The target is an HTH marR-type domain-containing protein from Bacilli.

Target sequence: MTIENIRQFNRYYTRILGVFDKRVFNLDYSMIDMRILGEIARNKGTTANQLAKFMRMDRSYLSRIVNKLEKAGYILRENDPNDKRIFRLFLTDEGEALNRYIEEQSNKQILELLHSLETKEITQLETAMNTIETILGQVVPKEMEEN

Starting nanobody, numbered sequentially along the chain: QVQLQESGGGLVQAGGSLRLSCAASERTLIGYSVGWFRQGPGKEREFAAAIFGFSQRTYYADSVKGRFTISRDNDKNTVYLQMNSLKPDDTAVYYCAAARFGPLRYVVDESRYDYWGQGTQVTVSS

Backbone model:
């Protein structure tokens, strides 16, 4: 019962999140592509290894996404000033602008989802989400590790 | 696939103004950098102006800076080139082109643009 209920929720909620969308917000980028961009925006100077670990992604698959976004001019690599074997990831100015566009579109999408809900229902939803984060945060970190 | 169509060209006297339009069909221009290139009689095609897809930064060739203004209207899926204080040397076929790229150095490089319009003639009489 408990495991089945969790799996049912996961199937439902991933559909709401649109994780299967390969062309989000009228762009030629997937939800995963844009999530990687956003994680670099939140974790400036991270490495591909750190990002793959945090995202629980295959390293080669993540590298392909980073390479695609770098070729498009949204990401740049810099050598670590103290260790030139390490490449740190940053957004370019256009990459920052793309990230803001994605955030704006995501906000609009959330508002559309919530628009027919009552204030008390929205509060209940927020409380439930905070509970999920608190409980699962004990097992899977909410924030990226700094090394 | 982005299909681009220029309009607004024509004959104008020196000192006059024209506004060129670059309208896209099939797909949105959101996120596309759009550049205007021009080819005068007996000359190679040259960069004139560009607007970046997400940052909306603009960049101009020195020959048109201060006289030309590029702008974007995403609701109409159109980029405009306002050309003021026109000179006979501005006589050219004007092409719009679109691509998704971030580095500023790519904006002047016509080989970096994926989609091109057919061009519109601008003739400035003395």
């Amino acid at each position: 019962m408990t495991i089945e209920n969790i799996r049912q929720f996961n199937r439902y909620y991933t559909r709401i999140l649109g994780v299967f969308d390969k062309r989000v917000f009228n762009l030629d980028y997937s939800m995963i592509d844009m999530r990687i961009l956003g994680e670099i925006a939140r974790n400036k100077g991270t490495t591909a290894n750190q990002l793959a670990k945090f995202m629980r992604m295959d390293r080669s698959y993540l590298s392909r996404i980073v390479n695609k976004l770098e070729k498009a001019g949204y990401i740049l690599r810099e050598n670590d000033p103290n260790d030139k074997r390490i490449f740190r990831l940053f957004l370019t100015d256009e990459g920052e602008a793309l990230n803001r566009y994605i955030e704006e579109q995501s906000n609009k999408q959330i508002l559309e989802l919530l628009h027919s809900l009552e204030t008390k229902e929205i509060t209940q939803l927020e409380t439930a989400m905070n509970t999920i984060e608190t409980i699962l945060g004990q097992v899977v970190p909410k924030e990226m590790e700094e090394n | 696939q982005v299909q681009l169509q220029e309009s607004g060209g024509g004959l104008v006297q020196a000192g006059g103004s024209l506004r060129l339009s670059c309208a896209a069909s099939e797909r949105t221009l959101i996120g596309y950098s759009v550049g205007w290139f021009r080819q005068g009689p007996g000359k190679e095609r040259e960069f004139a102006a560009a607007i970046f897809g997400f940052s909306q930064r603009t960049y101009y060739a020195d020959s048109v800076k201060g006289r030309f203004t590029i702008s974007r209207d995403n609701d109409k899926n159109t980029v405009y080139l306002q050309m003021n204080s026109l000179k006979p040397d501005d006589t050219a076929v004007y092409y719009c082109a679109a691509a998704r790229f971030g580095p500023l150095r790519y904006v002047v490089d016509e080989s970096r643009y994926d989609y091109w319009g057919q061009g519109t003639q601008v003739t400035v009489s003395s």

All structures and effects on binding are estimates from computational modelling, not measurements.

The first variant combines F52L, G53D, R57H and P103G. Binder Phe52 packs on target Glu94, the Gly53 backbone hydrogen-bonds to it, Arg57 forms a salt bridge with target Asp93, and Pro103 rests on target Gly73. Against the reference (the best design so far, initially the starting nanobody), this variant likely loses on binding. No reliable pose emerges. Removing a salt bridge while adding a carboxylate near Glu94 may be unfavorable.

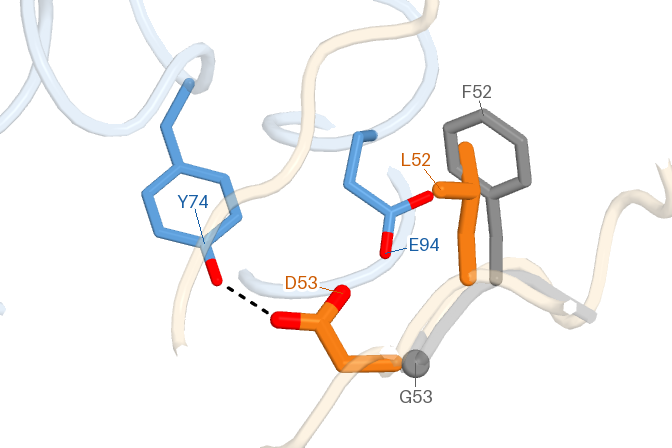
G53D and F52L near target Tyr74 and Glu94, with old side chains gray, new ones orange and target residues blue. Here and below, any dashes link polar atoms that lie close in one sampled model; only those that persist from model to model count as bonds in the text.

G53P alone replaces the CDR2 glycine that hydrogen-bonds to target Glu94. It would seem to leave predicted affinity higher, and the variant becomes the reference. Pro53 packs on Glu94 instead, although binder Phe54, Arg100 and Gly102 each lose a contact. Proline may compensate by stiffening the loop.

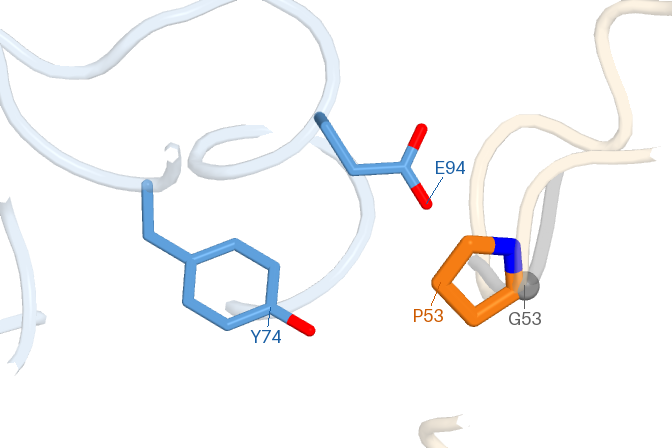
G53P near target Tyr74 and Glu94.

R27K, P53L, S55L and G102P come together. Binder Arg27 pairs with target Asp28, Pro53 and Ser55 engage target Glu94, and Gly102 grazes target Ala72. The expected effect on affinity is strongly detrimental. The complex cannot be modelled with confidence. Leucine cannot reproduce the serine hydroxyl's hydrogen bond, one of several possible causes.

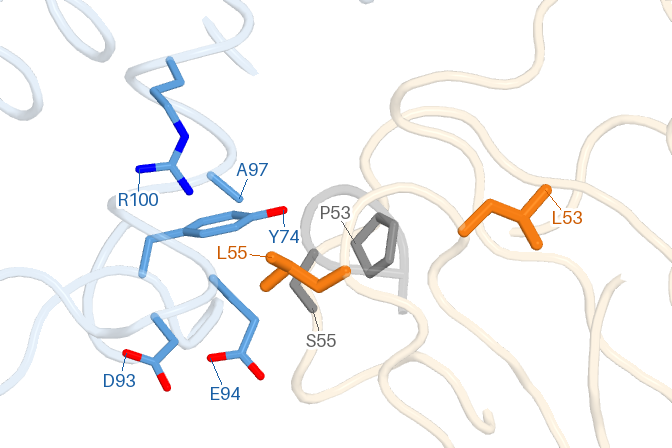
S55L and P53L near target Tyr74, Asp93, Glu94, Ala97 and Arg100.

The next variant carries Y32W, F54P, S55A and P103E. Binder Phe54 packs among target Leu27, Tyr74, Ala97, Leu98 and Tyr101, and both it and Ser55 hydrogen-bond to target Glu94. Tyr32 brushes target Asp28, while Pro103 has no stable partner. These substitutions are predicted to make a much poorer binder than the reference. The pose is undetermined, plausibly because both the aromatic ring at 54 and the hydroxyl at 55 disappear.

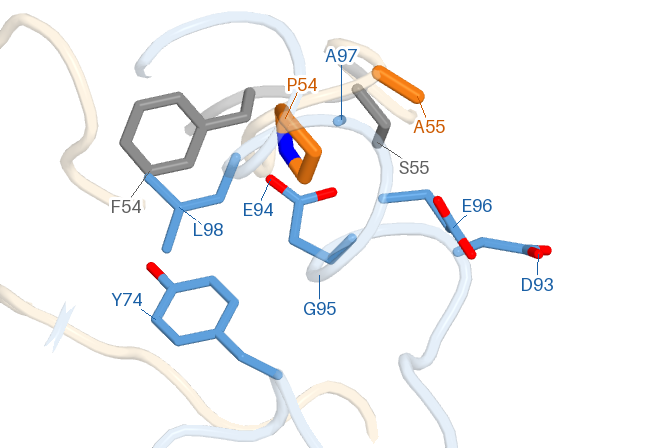
F54P and S55A, overlaid on the reference pose, near target Tyr74 and Asp93 through Leu98.

Y32R and G102D alter binder residues that lightly touch target Asp28 and Ala72, respectively. Against the reference, the pair likely loses on binding. Arg32 gains a salt bridge with Asp28, and Asp102 remains marginal to Ala72. These contacts do not explain the decline.

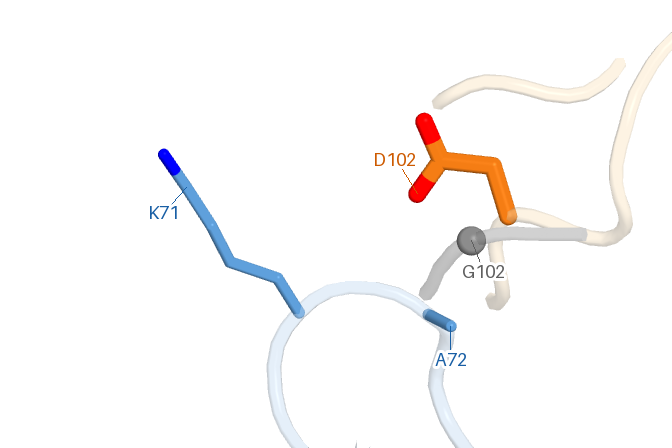
G102D near target Lys71 and Ala72.

F54M and S55F replace the binder's ring in the hydrophobic patch around target Leu98 and its hydroxyl at target Glu94. They would seem to leave modelled affinity far lower. No dependable pose is found. Methionine may fill the patch poorly, and phenylalanine offers the carboxylate no side-chain hydrogen bond.

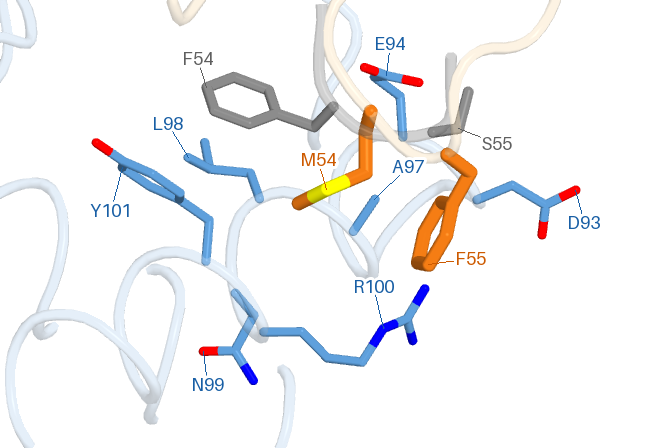
F54M and S55F, overlaid on the reference pose, near target Asp93, Glu94 and Ala97 through Tyr101.

L104A shortens a CDR3 residue with no persistent target contact. No appreciable effect on affinity is expected, and Leu104 stays. Ala104 also lacks a partner, so this side chain appears dispensable, despite small contact gains elsewhere.

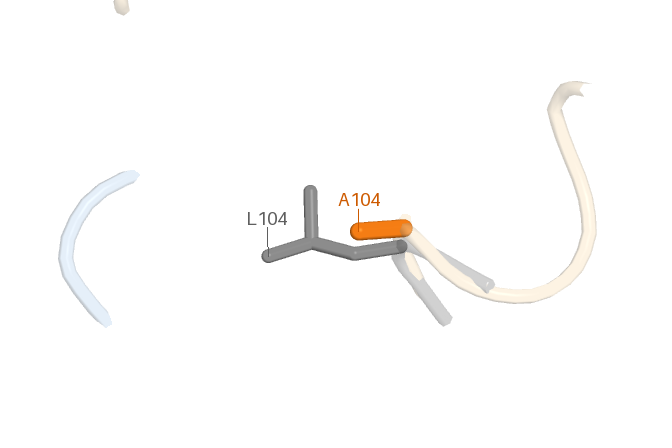
L104A, with no target residue close enough to draw.

I30V, P53Y, S55R and R100H follow. Binder Ile30 packs on target Tyr101, Pro53 and Ser55 meet target Glu94, and Arg100 skims target Asp28. Relative to the reference, the result is predicted to be a far poorer binder. Its placement is uncertain. Two bulky residues may crowd CDR2 against the Glu94 helix, even though arginine offers a complementary charge.

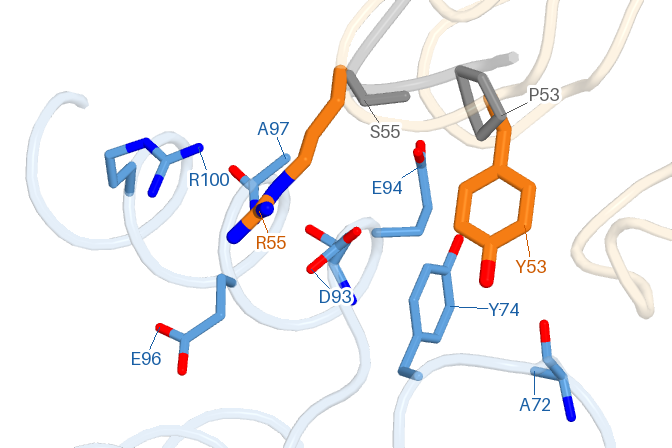
P53Y and S55R, overlaid on the reference pose, near target Ala72, Tyr74, Asp93, Glu94, Glu96, Ala97 and Arg100.

Another variant combines I30M, S55T, R100N and P103A. The binder's original residues respectively pack on target Tyr101, hydrogen-bond to Glu94, graze Asp28 and make no lasting contact. Against the reference, it likely wins on binding, and all four substitutions are carried forward. Met30 keeps the Tyr101 contact, Thr55 adds packing to the Glu94 hydrogen bonds, and Asn100 packs on and hydrogen-bonds to target Tyr29. Binder Gly102 and Tyr106 also hydrogen-bond to the target backbone at Ala72 and Lys71. Better polar pairing may explain the gain, but no substitution is isolated.

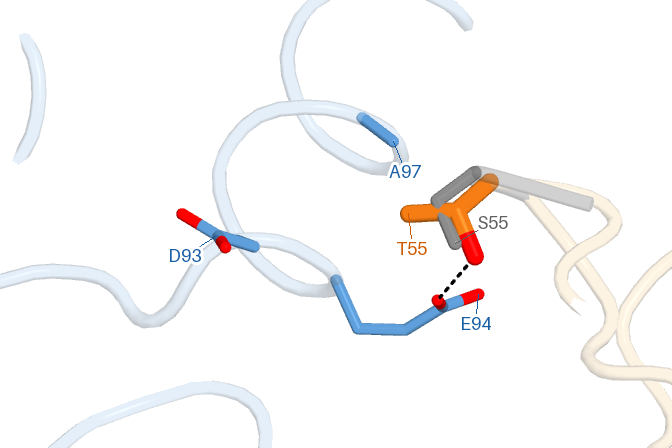
S55T near target Asp93, Glu94 and Ala97.

P53G and A103G remove the binder's proline packing on target Glu94 and an alanine lightly touching target Ala72 and Gly73. The pair would seem to leave predicted affinity lower. Both glycines form backbone hydrogen bonds and CDR1 gains contacts with target Asn26, but binder Phe54 loses target Tyr74 and Asn100 trades its Tyr29 hydrogen bond for one to Asp28. Added flexibility may be costly, consistent with the earlier benefit of proline.

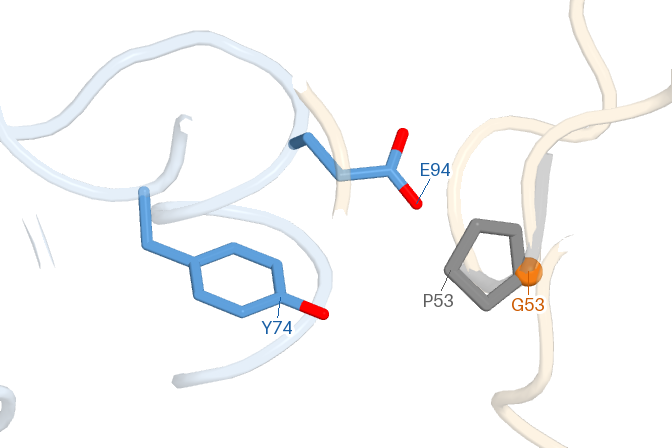
P53G near target Tyr74 and Glu94.

F101W and A103N both lie in CDR3, where Phe101 packs on target Ala72 and Ala103 brushes Ala72 and Gly73. The expected effect on affinity is beneficial, making this variant the reference. Trp101 still packs on Ala72, while Asn103 hydrogen-bonds to the target Lys71 backbone and packs on Gly73. Binder Asn100 loses its hydrogen bond to Tyr29. The larger ring and new amide may cover this helix end better.

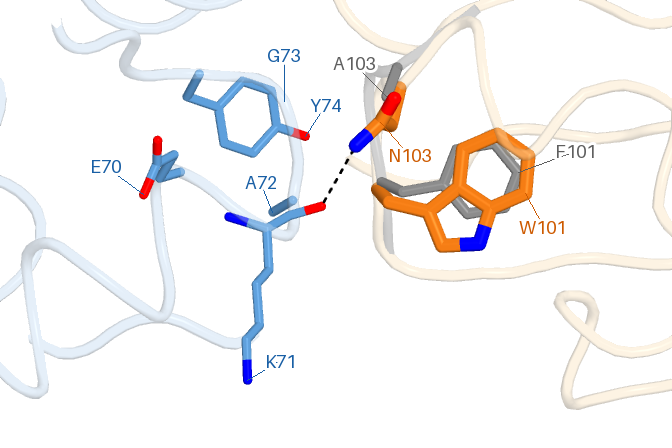
A103N and F101W near target Glu70 through Tyr74.

N103A and V108I change the binder's asparagine at target Lys71 and Gly73 and a valine without steady contacts. They are predicted to leave binding essentially unchanged from the reference, and neither is kept. Ala103 only grazes the target, and Ile108 finds no partner. The asparagine's hydrogen bond thus seems expendable, which points tentatively to Trp101 as the source of the preceding gain.

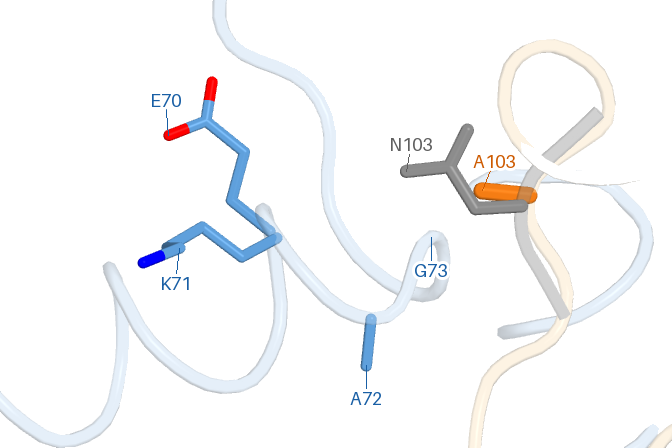
N103A near target Glu70 through Gly73.

Y32F, F52L, F54L and T55V come next. Binder Tyr32 now hydrogen-bonds to target Asp28, Phe52 and Thr55 contact target Glu94, and Phe54 occupies the hydrophobic patch. Against the reference, the variant likely loses heavily on binding. Leu52 retains its packing, but Leu54 reaches only Leu98 and Tyr101, Val55 disengages, and Phe32 merely grazes Asp28. Losing two hydroxyls and the ring at 54 probably outweighs a new salt bridge from binder Arg57 to Glu94.

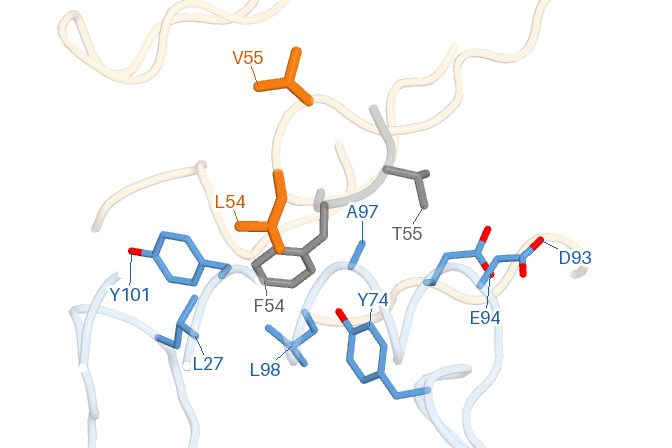
F54L and T55V near target Leu27, Tyr74, Asp93, Glu94, Ala97, Leu98 and Tyr101.

V107L enlarges a CDR3 residue that has no consistent target contact. It would seem to leave modelled affinity where it was, so Val107 remains. Leu107 likewise engages nothing, which presumably explains the tie.

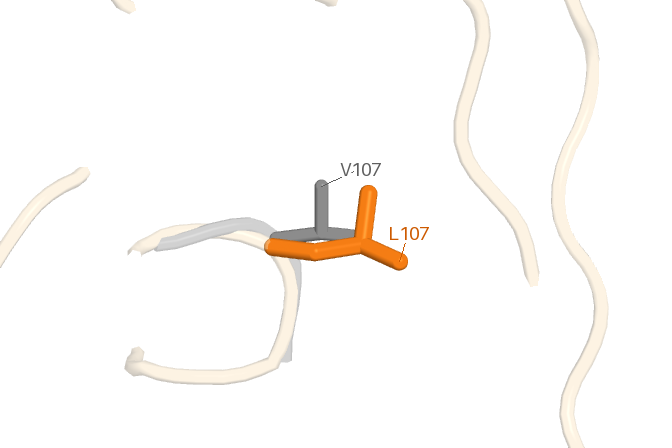
V107L, with no target residue near enough to show.

F54I alone replaces the binder ring that touches target Leu27, Tyr74, Ala97, Leu98 and Tyr101. The predicted effect on affinity is strongly detrimental. Ile54 packs only on Ala97 and Leu98, and the backbone hydrogen bonds from binder positions 54 and 55 to target Glu94 vanish, as does the Pro53 packing. A smaller, branched side chain apparently cannot span the patch or hold CDR2 in place.

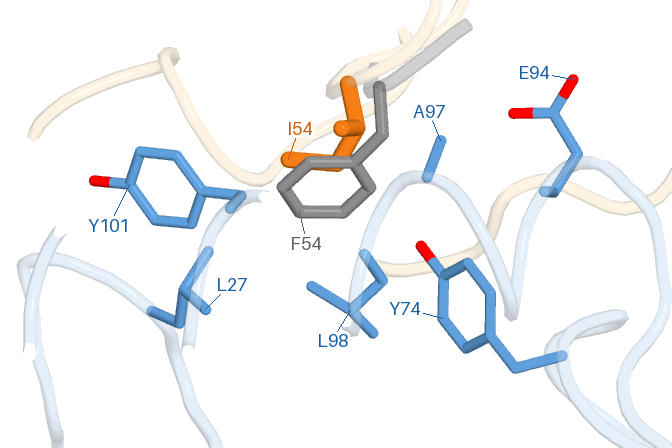
F54I near target Leu27, Tyr74, Glu94, Ala97, Leu98 and Tyr101.

The best design overall carries I30M, G53P, S55T, R100N, F101W and P103N. It has a confidently modelled interface and is predicted to bind far better than the starting nanobody.

Final sequence: QVQLQESGGGLVQAGGSLRLSCAASERTLMGYSVGWFRQGPGKEREFAAAIFPFTQRTYYADSVKGRFTISRDNDKNTVYLQMNSLKPDDTAVYYCAAANWGNLRYVVDESRYDYWGQGTQVTVSS

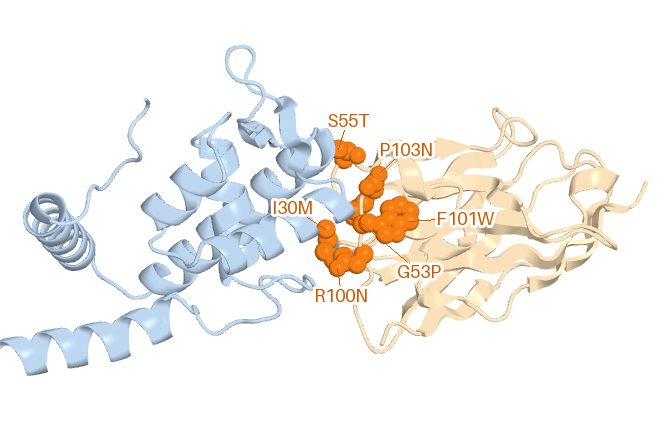
The final complex, with the target pale blue, the binder pale orange and side chains that differ from the start as orange spheres.

The predictions favor a binder anchored by CDR2, with Phe54 spanning the target's hydrophobic patch, a compact, rigid Pro53, and a small hydroxyl side chain at 55 for target Glu94. The modelled interface also retains binder Arg57 against Asp93, Arg27 and Tyr32 against Asp28, and a hydrophobic residue at 30 against Tyr101, although none is tested alone. In CDR3, the predictions lean toward Asn100 beside target Tyr29, a large aromatic residue at 101 and glycine at 102 against Ala72, while positions 103, 104, 107 and 108 tolerate modest changes. They disfavor aliphatic replacements for Phe54 most clearly and, on evidence from combined substitutions, bulky or acidic residues at 53 and loss of the hydroxyl at 55.